# Design review: a minibinder against a beech zinc-binding domain protein

The starting design was a 91-residue minibinder that rested its third and fourth helices against the target, a reverse transcriptase zinc-binding domain-containing protein from Fagus sylvatica. Every structure and binding effect described here was predicted by computation, not measured.

Target sequence: MEDRNHLFFKCSFSSRIWKYIMGLCLASSVPDNWDLLLEWGIKNLKGRSFRATLCKIAWWATVYHLWQQRNARLHAGEMKLEENIIKAIRRDVRAKMEAVKAPASILHQTLCNNWNILLCTF

Starting design: SPPPFSQMSPAEQVRAIRQAQRVVQKHADLVSEADRRAVNEAAEAALASSEERFRLALFDRVVRVGYKHVDNPDADELLAELIEVLYNLRN

Predicted starting complex, target first:
């Protein structure tokens, strides 16, 4: 039976979104299969830092929006739809990270620039 | 790595579904009673019928719980365990 799980890495559409989002999180190596993505998540989706919080939100928002897209099963306008999914993910991350404060650092500034988040330092 | 859900044995499928229930109960201090009930109900429906819509409903409930707790640093173990649940419910 054909694996119907296109959500994570079986579709070039989903793979492009994951690579883009993880790049904005400053992931230097983006896993190309679910097992490695799970391991990446375990290592990077814990802790209280600004980056850890942002990565958790970005990762889960991506899962959420790809899941909702799969449920909608839209084929027409794949490139336009990809941009809409990315916009929704970025909006969700920006909304949840708004006003989150962190110590001043190059990492903090870079992440805020990547995600268009208002810089908010202690 | 475990196979996609539709390729699991029936025993493996039951374990994958019940794992969702176990995770939300284990973390009852974080996961609200309403969310635990929603996950449990979706899991029992998926145990009672092999129709894909019930597995998808359970998957949806697990995703919503995970996303609700993403900005809570005390939820790291919950979030990691929910990721594994989602992986095992994939098709």
């Amino acid at each position: 039976m054909e694996d119907r799980n296109h959500l994570f890495f079986k579709c070039s559409f989903s793979s492009r979104i994951w690579k883009y989002i993880m790049g904005l999180c400053l992931a230097s190596s983006v896993p190309d299969n679910w097992d490695l993505l799970l391991e990446w998540g375990i290592k990077n989706l814990k802790g209280r830092s600004f980056r850890a919080t942002l990565c958790k939100i970005a990762w889960w928002a991506t899962v959420y929006h790809l899941w909702q897209q799969r449920n909608a099963r839209l084929h027409a306008g794949e490139m336009k739809l990809e941009e809409n999914i990315i916009k929704a993910i970025r909006r969700d991350v920006r909304a949840k990270m708004e006003a989150v404060k962190a110590p001043a650092s190059i990492l903090h500034q870079t992440l805020c620039n990547n995600w268009n988040i208002l810089l908010c330092t202690f | 790595s475990p196979p996609p859900f539709s390729q699991m044995s029936p025993a493996e499928q039951v374990r994958a579904i019940r794992q969702a229930q176990r995770v939300v109960q284990k973390h009852a201090d974080l996961v609200s009673e309403a969310d635990r009930r929603a996950v449990n109900e979706a899991a029992e429906a998926a145990l009672a019928s092999s129709e894909e819509r019930f597995r998808l409903a359970l998957f949806d409930r697990v995703v919503r719980v995970g996303y609700k707790h993403v900005d809570n640093p005390d939820a790291d173990e919950l979030l990691a365990e929910l990721i594994e649940v989602l992986y095992n419910l994939r098709n």

Along binder helix 3, Glu52 formed salt bridges with target Arg4 and Arg70, while Leu56 and Phe59 lay against target Trp67. Binder Asp60 hydrogen-bonded to target Gln68, and binder Val63 met target Tyr64. Target Trp60 was surrounded by binder Tyr67, the loop residue Val70, and Leu79, Leu82, Ile83 and Leu86 of helix 4. Binder Asp76 paired with target Lys56, and the binder's tail reached target Trp34.

## Round 1

Binder Asp60 to Phe and Gly66 to Tyr, both in helix 3, made predicted binding much weaker. Position 60 traded its hydrogen bond to target Gln68 for packing against target Phe8, Val63 and Trp67. Binder Tyr66 pressed on target Trp60, which the glycine had only grazed. The binder shifted and lost other contacts, possibly to accommodate the added bulk.

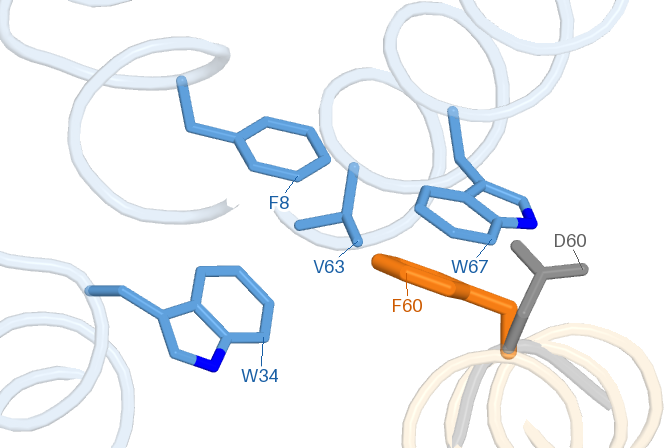
Binder Asp60 to Phe near target Phe8, Trp34, Val63 and Trp67, with the old binder overlaid on the new pose, the old side chain gray, the new one orange and target residues blue. Each close-up shows one of several predicted models, with close polar atoms joined by dashes; the text follows the consensus of the predictions, so the two can differ.

## Round 2

Binder Val63 to Ala and Asp76 to Leu sent predicted affinity sharply down. Ala63 still touched target Tyr64, but Leu76, in helix 4, met target Ile42 in place of a salt bridge to target Lys56 and a hydrogen bond to the target Gly47 backbone. The pose moved. Losing that polar anchor was a plausible cause, although the smaller side chain at 63 may have contributed.

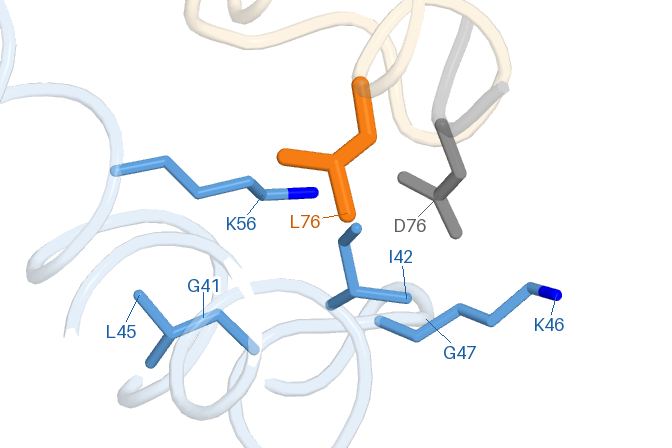
Binder Asp76 to Leu, with target Ile42, Lys46, Gly47 and Lys56.

## Round 3

Binder Arg90 to Lys, in the tail, was predicted to be neutral. Both long, positively charged side chains rested against target Trp34, so the chemistry changed little. The starting design remained the running best.

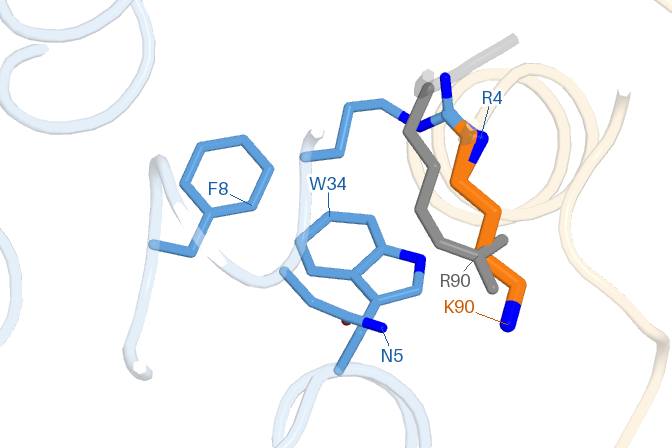
Binder Arg90 to Lys beside target Arg4, Asn5, Phe8 and Trp34.

## Round 4

With binder Pro73 to Phe, in the loop before helix 4, computed binding stayed about level. The proline had leaned on target Arg48, whereas the phenylalanine made a backbone hydrogen bond to it and touched target Thr53. Nearby, binder Asp76 lost its hydrogen bond to target Gly47. Gains and losses may have cancelled, and the mutation was not kept.

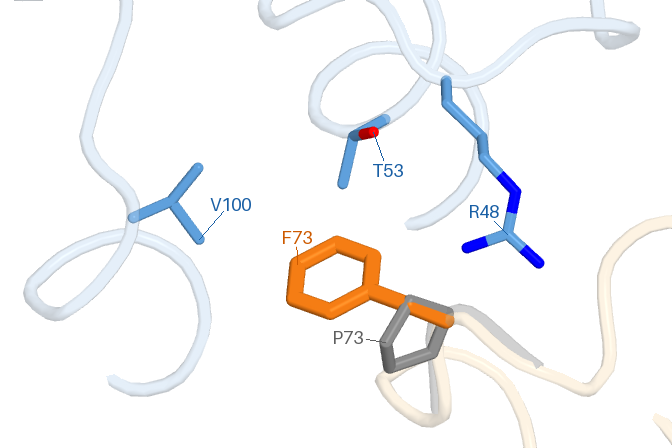
Binder Pro73 to Phe near target Arg48, Thr53 and Val100, with the old binder overlaid on the new pose.

## Round 5

A design with binder Arg55 to Met and Arg90 to Trp was predicted to bind more weakly. Position 55, in helix 3, had no lasting target contact in either form. Trp90 kept the contact with target Trp34 and also reached target Arg4, Phe8 and Trp67. This broader packing did not explain the decline, and both mutations were dropped.

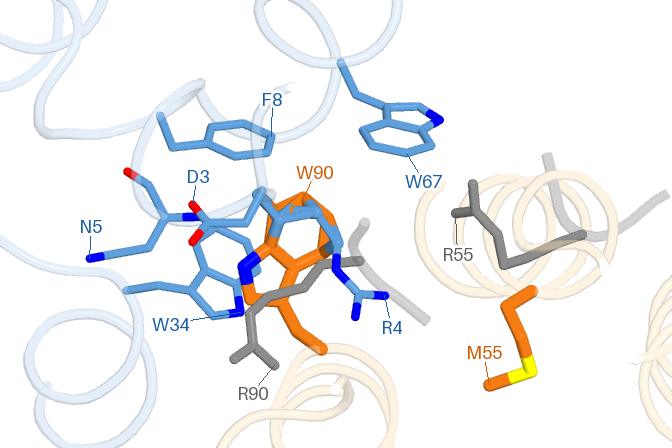
Binder Arg90 to Trp and Arg55 to Met, with target Arg4, Phe8, Trp34 and Trp67.

## Round 6

After binder Glu52 to Pro and Leu56 to Met, both in helix 3, predicted affinity rose. Pro52 gave up the salt bridges to target Arg4 and Arg70 and made no stable contact, while Met56 lay on target Trp67 as the leucine had. The gains appeared farther away: binder Pro73 made a backbone hydrogen bond to target Arg48, and binder Glu84 and Tyr87 met target Ile42 and Glu39, respectively. The effect may therefore have been indirect. Both mutations entered the running best.

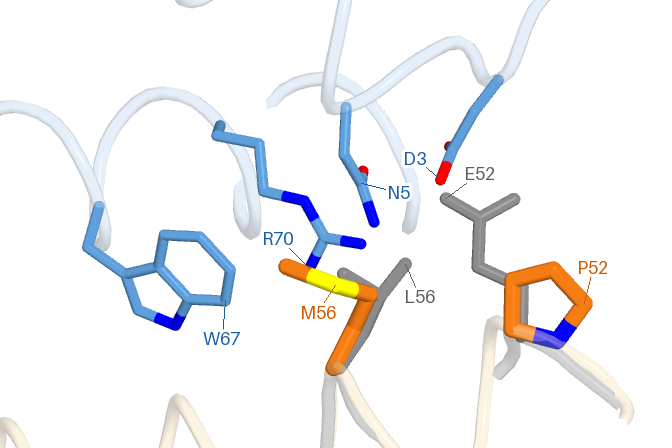
Binder Leu56 to Met and Glu52 to Pro near target Asp3, Asn5, Trp67 and Arg70, with the old binder overlaid on the new pose.

## Round 7

Binder Val70 to Ser was predicted to be beneficial and was carried forward. This loop position kept its contacts with target Ile57 and Trp60 but released target Lys56 and Lys96. Binder Tyr67 also lost packing against target Trp60 and Lys96. A small polar side chain may suit this lysine-flanked spot better than a branched hydrophobic one, though the contacts alone did not account for the gain.

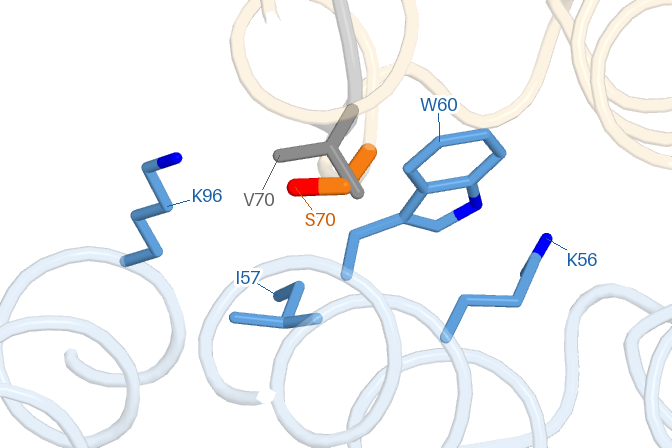
Binder Val70 to Ser among target Lys56, Ile57, Trp60 and Lys96.

## Round 8

Binder Met56 to Ile and Asp60 to Glu left predicted affinity essentially unchanged. Ile56 stayed on target Trp67 and exchanged target Arg4 for Glu2. In the running best, binder Asp60 hydrogen-bonded to target Trp67, Gln68 and Asn71, but the longer glutamate kept only packing against that tryptophan. Those bonds thus seemed dispensable or readily offset. Neither mutation was retained.

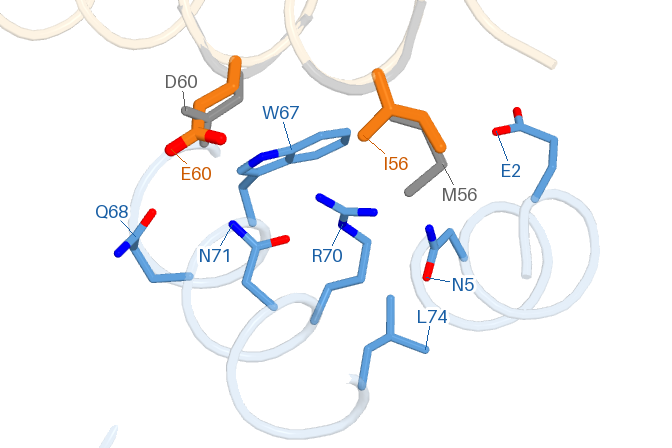
Binder Asp60 to Glu and Met56 to Ile, with target Glu2, Trp67, Gln68 and Asn71.

## Round 9

Binder Asp60 to Leu with Ser70 to Leu was predicted to be strongly deleterious. Leu60 lost the aspartate's hydrogen bonds but stayed against target Trp67. Leu70 touched target Trp60 and Lys96 and left target Ile57, while in the same loop binder Asp74 lost its salt bridge to target Arg48. Hydrophobic bulk at 70 may have disturbed the loop, consistent with round 7, but the two mutations were not separated.

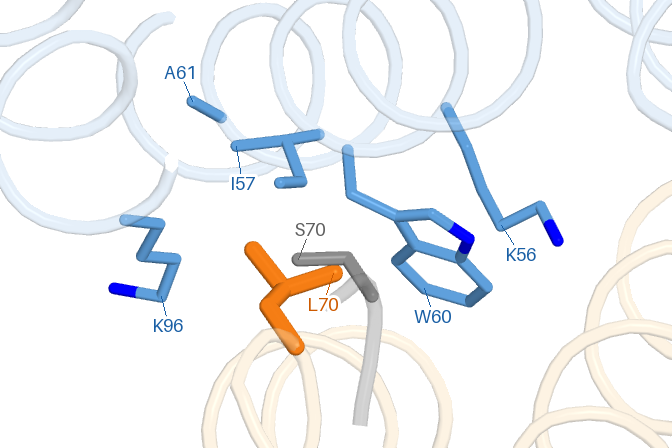
Binder Ser70 to Leu near target Lys56, Ile57, Trp60 and Lys96.

## Round 10

Reverting binder Met56 to Leu made no appreciable difference to computed binding. Leucine kept the contact with target Trp67 and lost the one with target Arg4. This suggested that Pro52 had mattered more in round 6, although that mutation was never tried alone. The running best kept Met56.

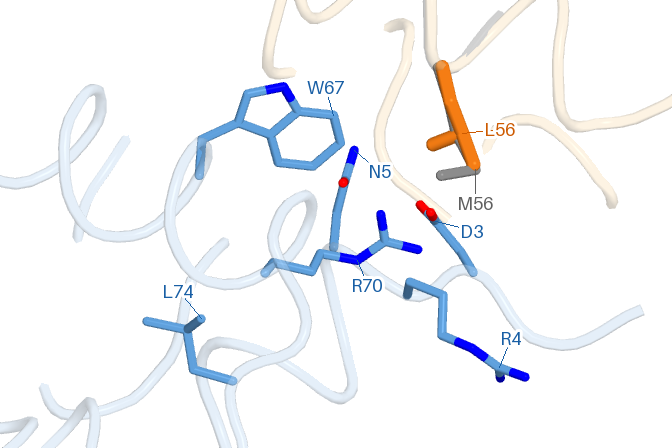
Binder Met56 to Leu beside target Arg4, Trp67 and Arg70.

## Round 11

With binder Asp60 to Ile and Ile83 to Trp, predicted affinity fell steeply. Ile60 touched target Trp67 without hydrogen bonds. Binder Ile83 had nestled among target Leu38, Gly41, Ile42, Trp59 and Trp60, and the tryptophan reached target Leu45 instead of Leu38. Its binder neighbours Leu82 and Glu84 lost their packing, so the large ring may have crowded helix 4, though Ile60 could have shared the blame.

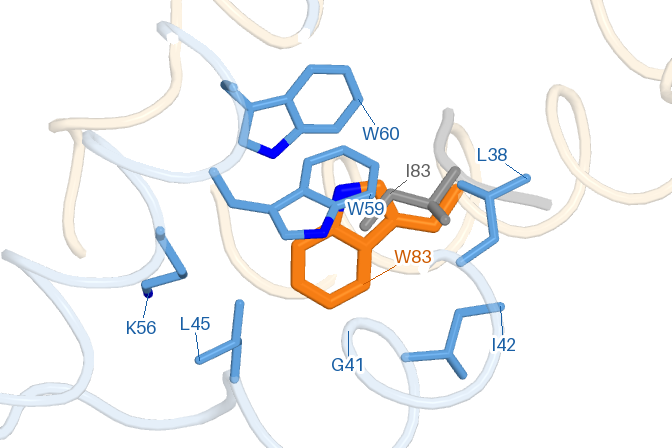
Binder Ile83 to Trp among target Leu38, Ile42, Leu45, Trp59 and Trp60.

## Round 12

Binder Arg64 to Ser and Gly66 to Phe gave far weaker predicted binding. Arg64 had hydrogen-bonded to target Gln68, and Gly66 had sat just within reach of target Trp60. The mutant could not be placed reliably on the target, so its contacts were unknown. Together with round 1, this hinted at too little room for a ring at 66.

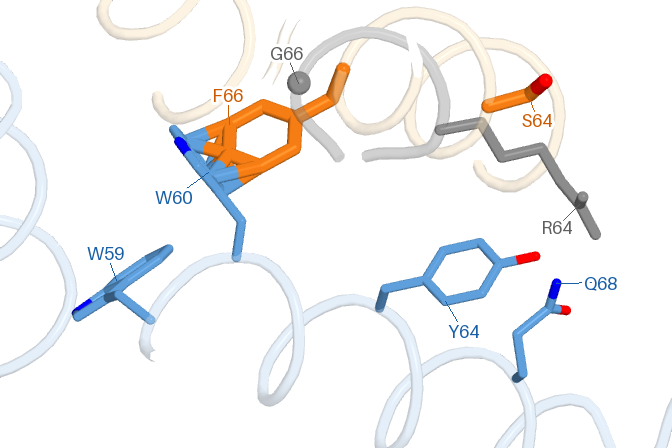
Binder Gly66 to Phe and Arg64 to Ser, with target Trp59, Trp60, Tyr64 and Gln68.

## Round 13

In helix 4, binder Leu79 to Asp and Leu86 to Val drove computed binding far down. Asp79 left target Trp60 for a salt bridge with target Lys56. The shorter Val86 still touched target Trp60 but no longer reached target Leu38. The new charge pair apparently could not make up for the thinner hydrophobic packing.

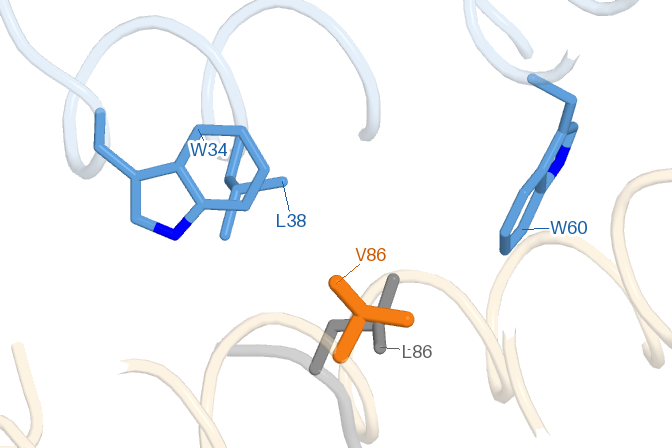
Binder Leu86 to Val near target Trp34, Leu38 and Trp60.

## Round 14

Binder Phe59 to Val, in helix 3, was predicted to bind about as tightly as the running best. Valine held the contact with target Trp67 and lost that with target Trp34, while binder Met56 gained one with target Arg70. The aromatic ring appeared unnecessary, but the mutation was not adopted.

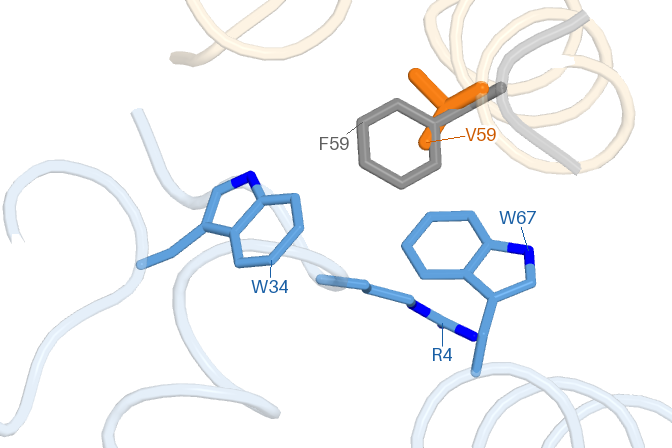
Binder Phe59 to Val beside target Arg4, Trp34 and Trp67.

## Round 15

On its own, binder Asp60 to Trp was predicted to be neutral, and the running best stood. Packing against target Tyr64, Trp67 and Gln68 replaced the aspartate's hydrogen bonds, and binder Arg64 lost its bond to target Gln68. This tolerance pointed toward the partner mutations at 66, 70 and 83 in rounds 1, 9 and 11, without proving Phe, Leu or Ile harmless at 60.

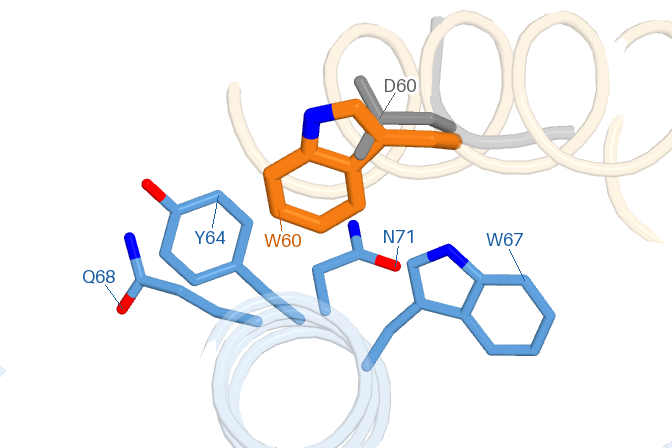
Binder Asp60 to Trp, with target Tyr64, Trp67, Gln68 and Asn71.

## Round 16

After binder Arg55 to Phe and Phe59 to Ala, predicted affinity held steady. Position 55 again made no persistent target contact. Even alanine at 59 touched target Trp67, and binder Val63 joined it there, perhaps offsetting the lost contact with target Trp34. Neither mutation was kept.

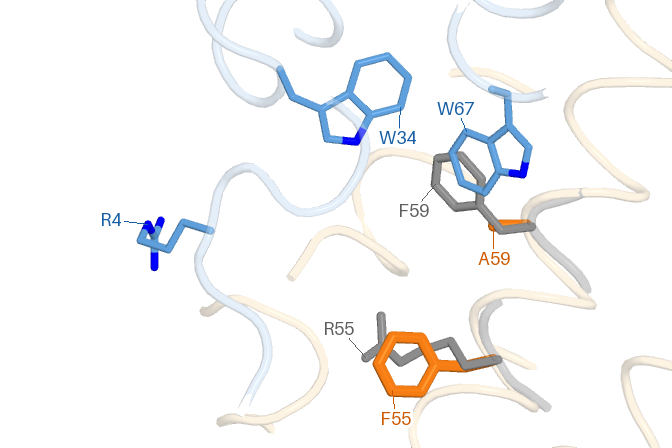
Binder Phe59 to Ala and Arg55 to Phe, with target Arg4, Trp34 and Trp67.

## The final design and what the target favors

The overall best was the design from round 7, carrying binder Glu52 to Pro, Leu56 to Met and Val70 to Ser. It was predicted to bind more tightly than the starting design, and its interface was modelled with confidence.

Final design: SPPPFSQMSPAEQVRAIRQAQRVVQKHADLVSEADRRAVNEAAEAALASSEPRFRMALFDRVVRVGYKHSDNPDADELLAELIEVLYNLRN

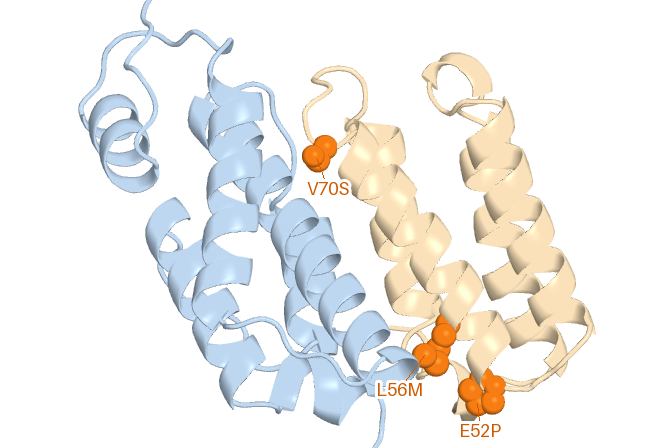
The whole final complex, with the target pale blue, the binder pale orange and the side chains that differ from the start as orange spheres.

The predictions favored an aliphatic face on binder helix 4, with Leu79, Leu82, Ile83 and Leu86 covering target Trp60 and its hydrophobic neighbours. Polar contacts bordered this core, joining binder Asp76 to target Lys56 and Gly47, binder Asp74 to target Arg48, and binder Tyr67 to target Asp92. Small, polar serine at binder position 70 was the only gain traced to a single mutation. Proline at 52 was probably favored too, despite the salt bridges it removed.

The binder surface facing target Trp67 was more permissive, accepting Met, Leu or Ile at 56, smaller side chains at 59, and Glu or Trp at 60.

The predictions disfavored designs with a ring at binder position 66, greater bulk at 70 or 83, leucine at 76 together with alanine at 63, or a charge at 79 together with a shorter side chain at 86. Each of these warnings came from paired mutations, so individual blame remained an inference. Overall, preserving the fit around target Trp60 appeared to matter more to predicted affinity than adding contacts elsewhere.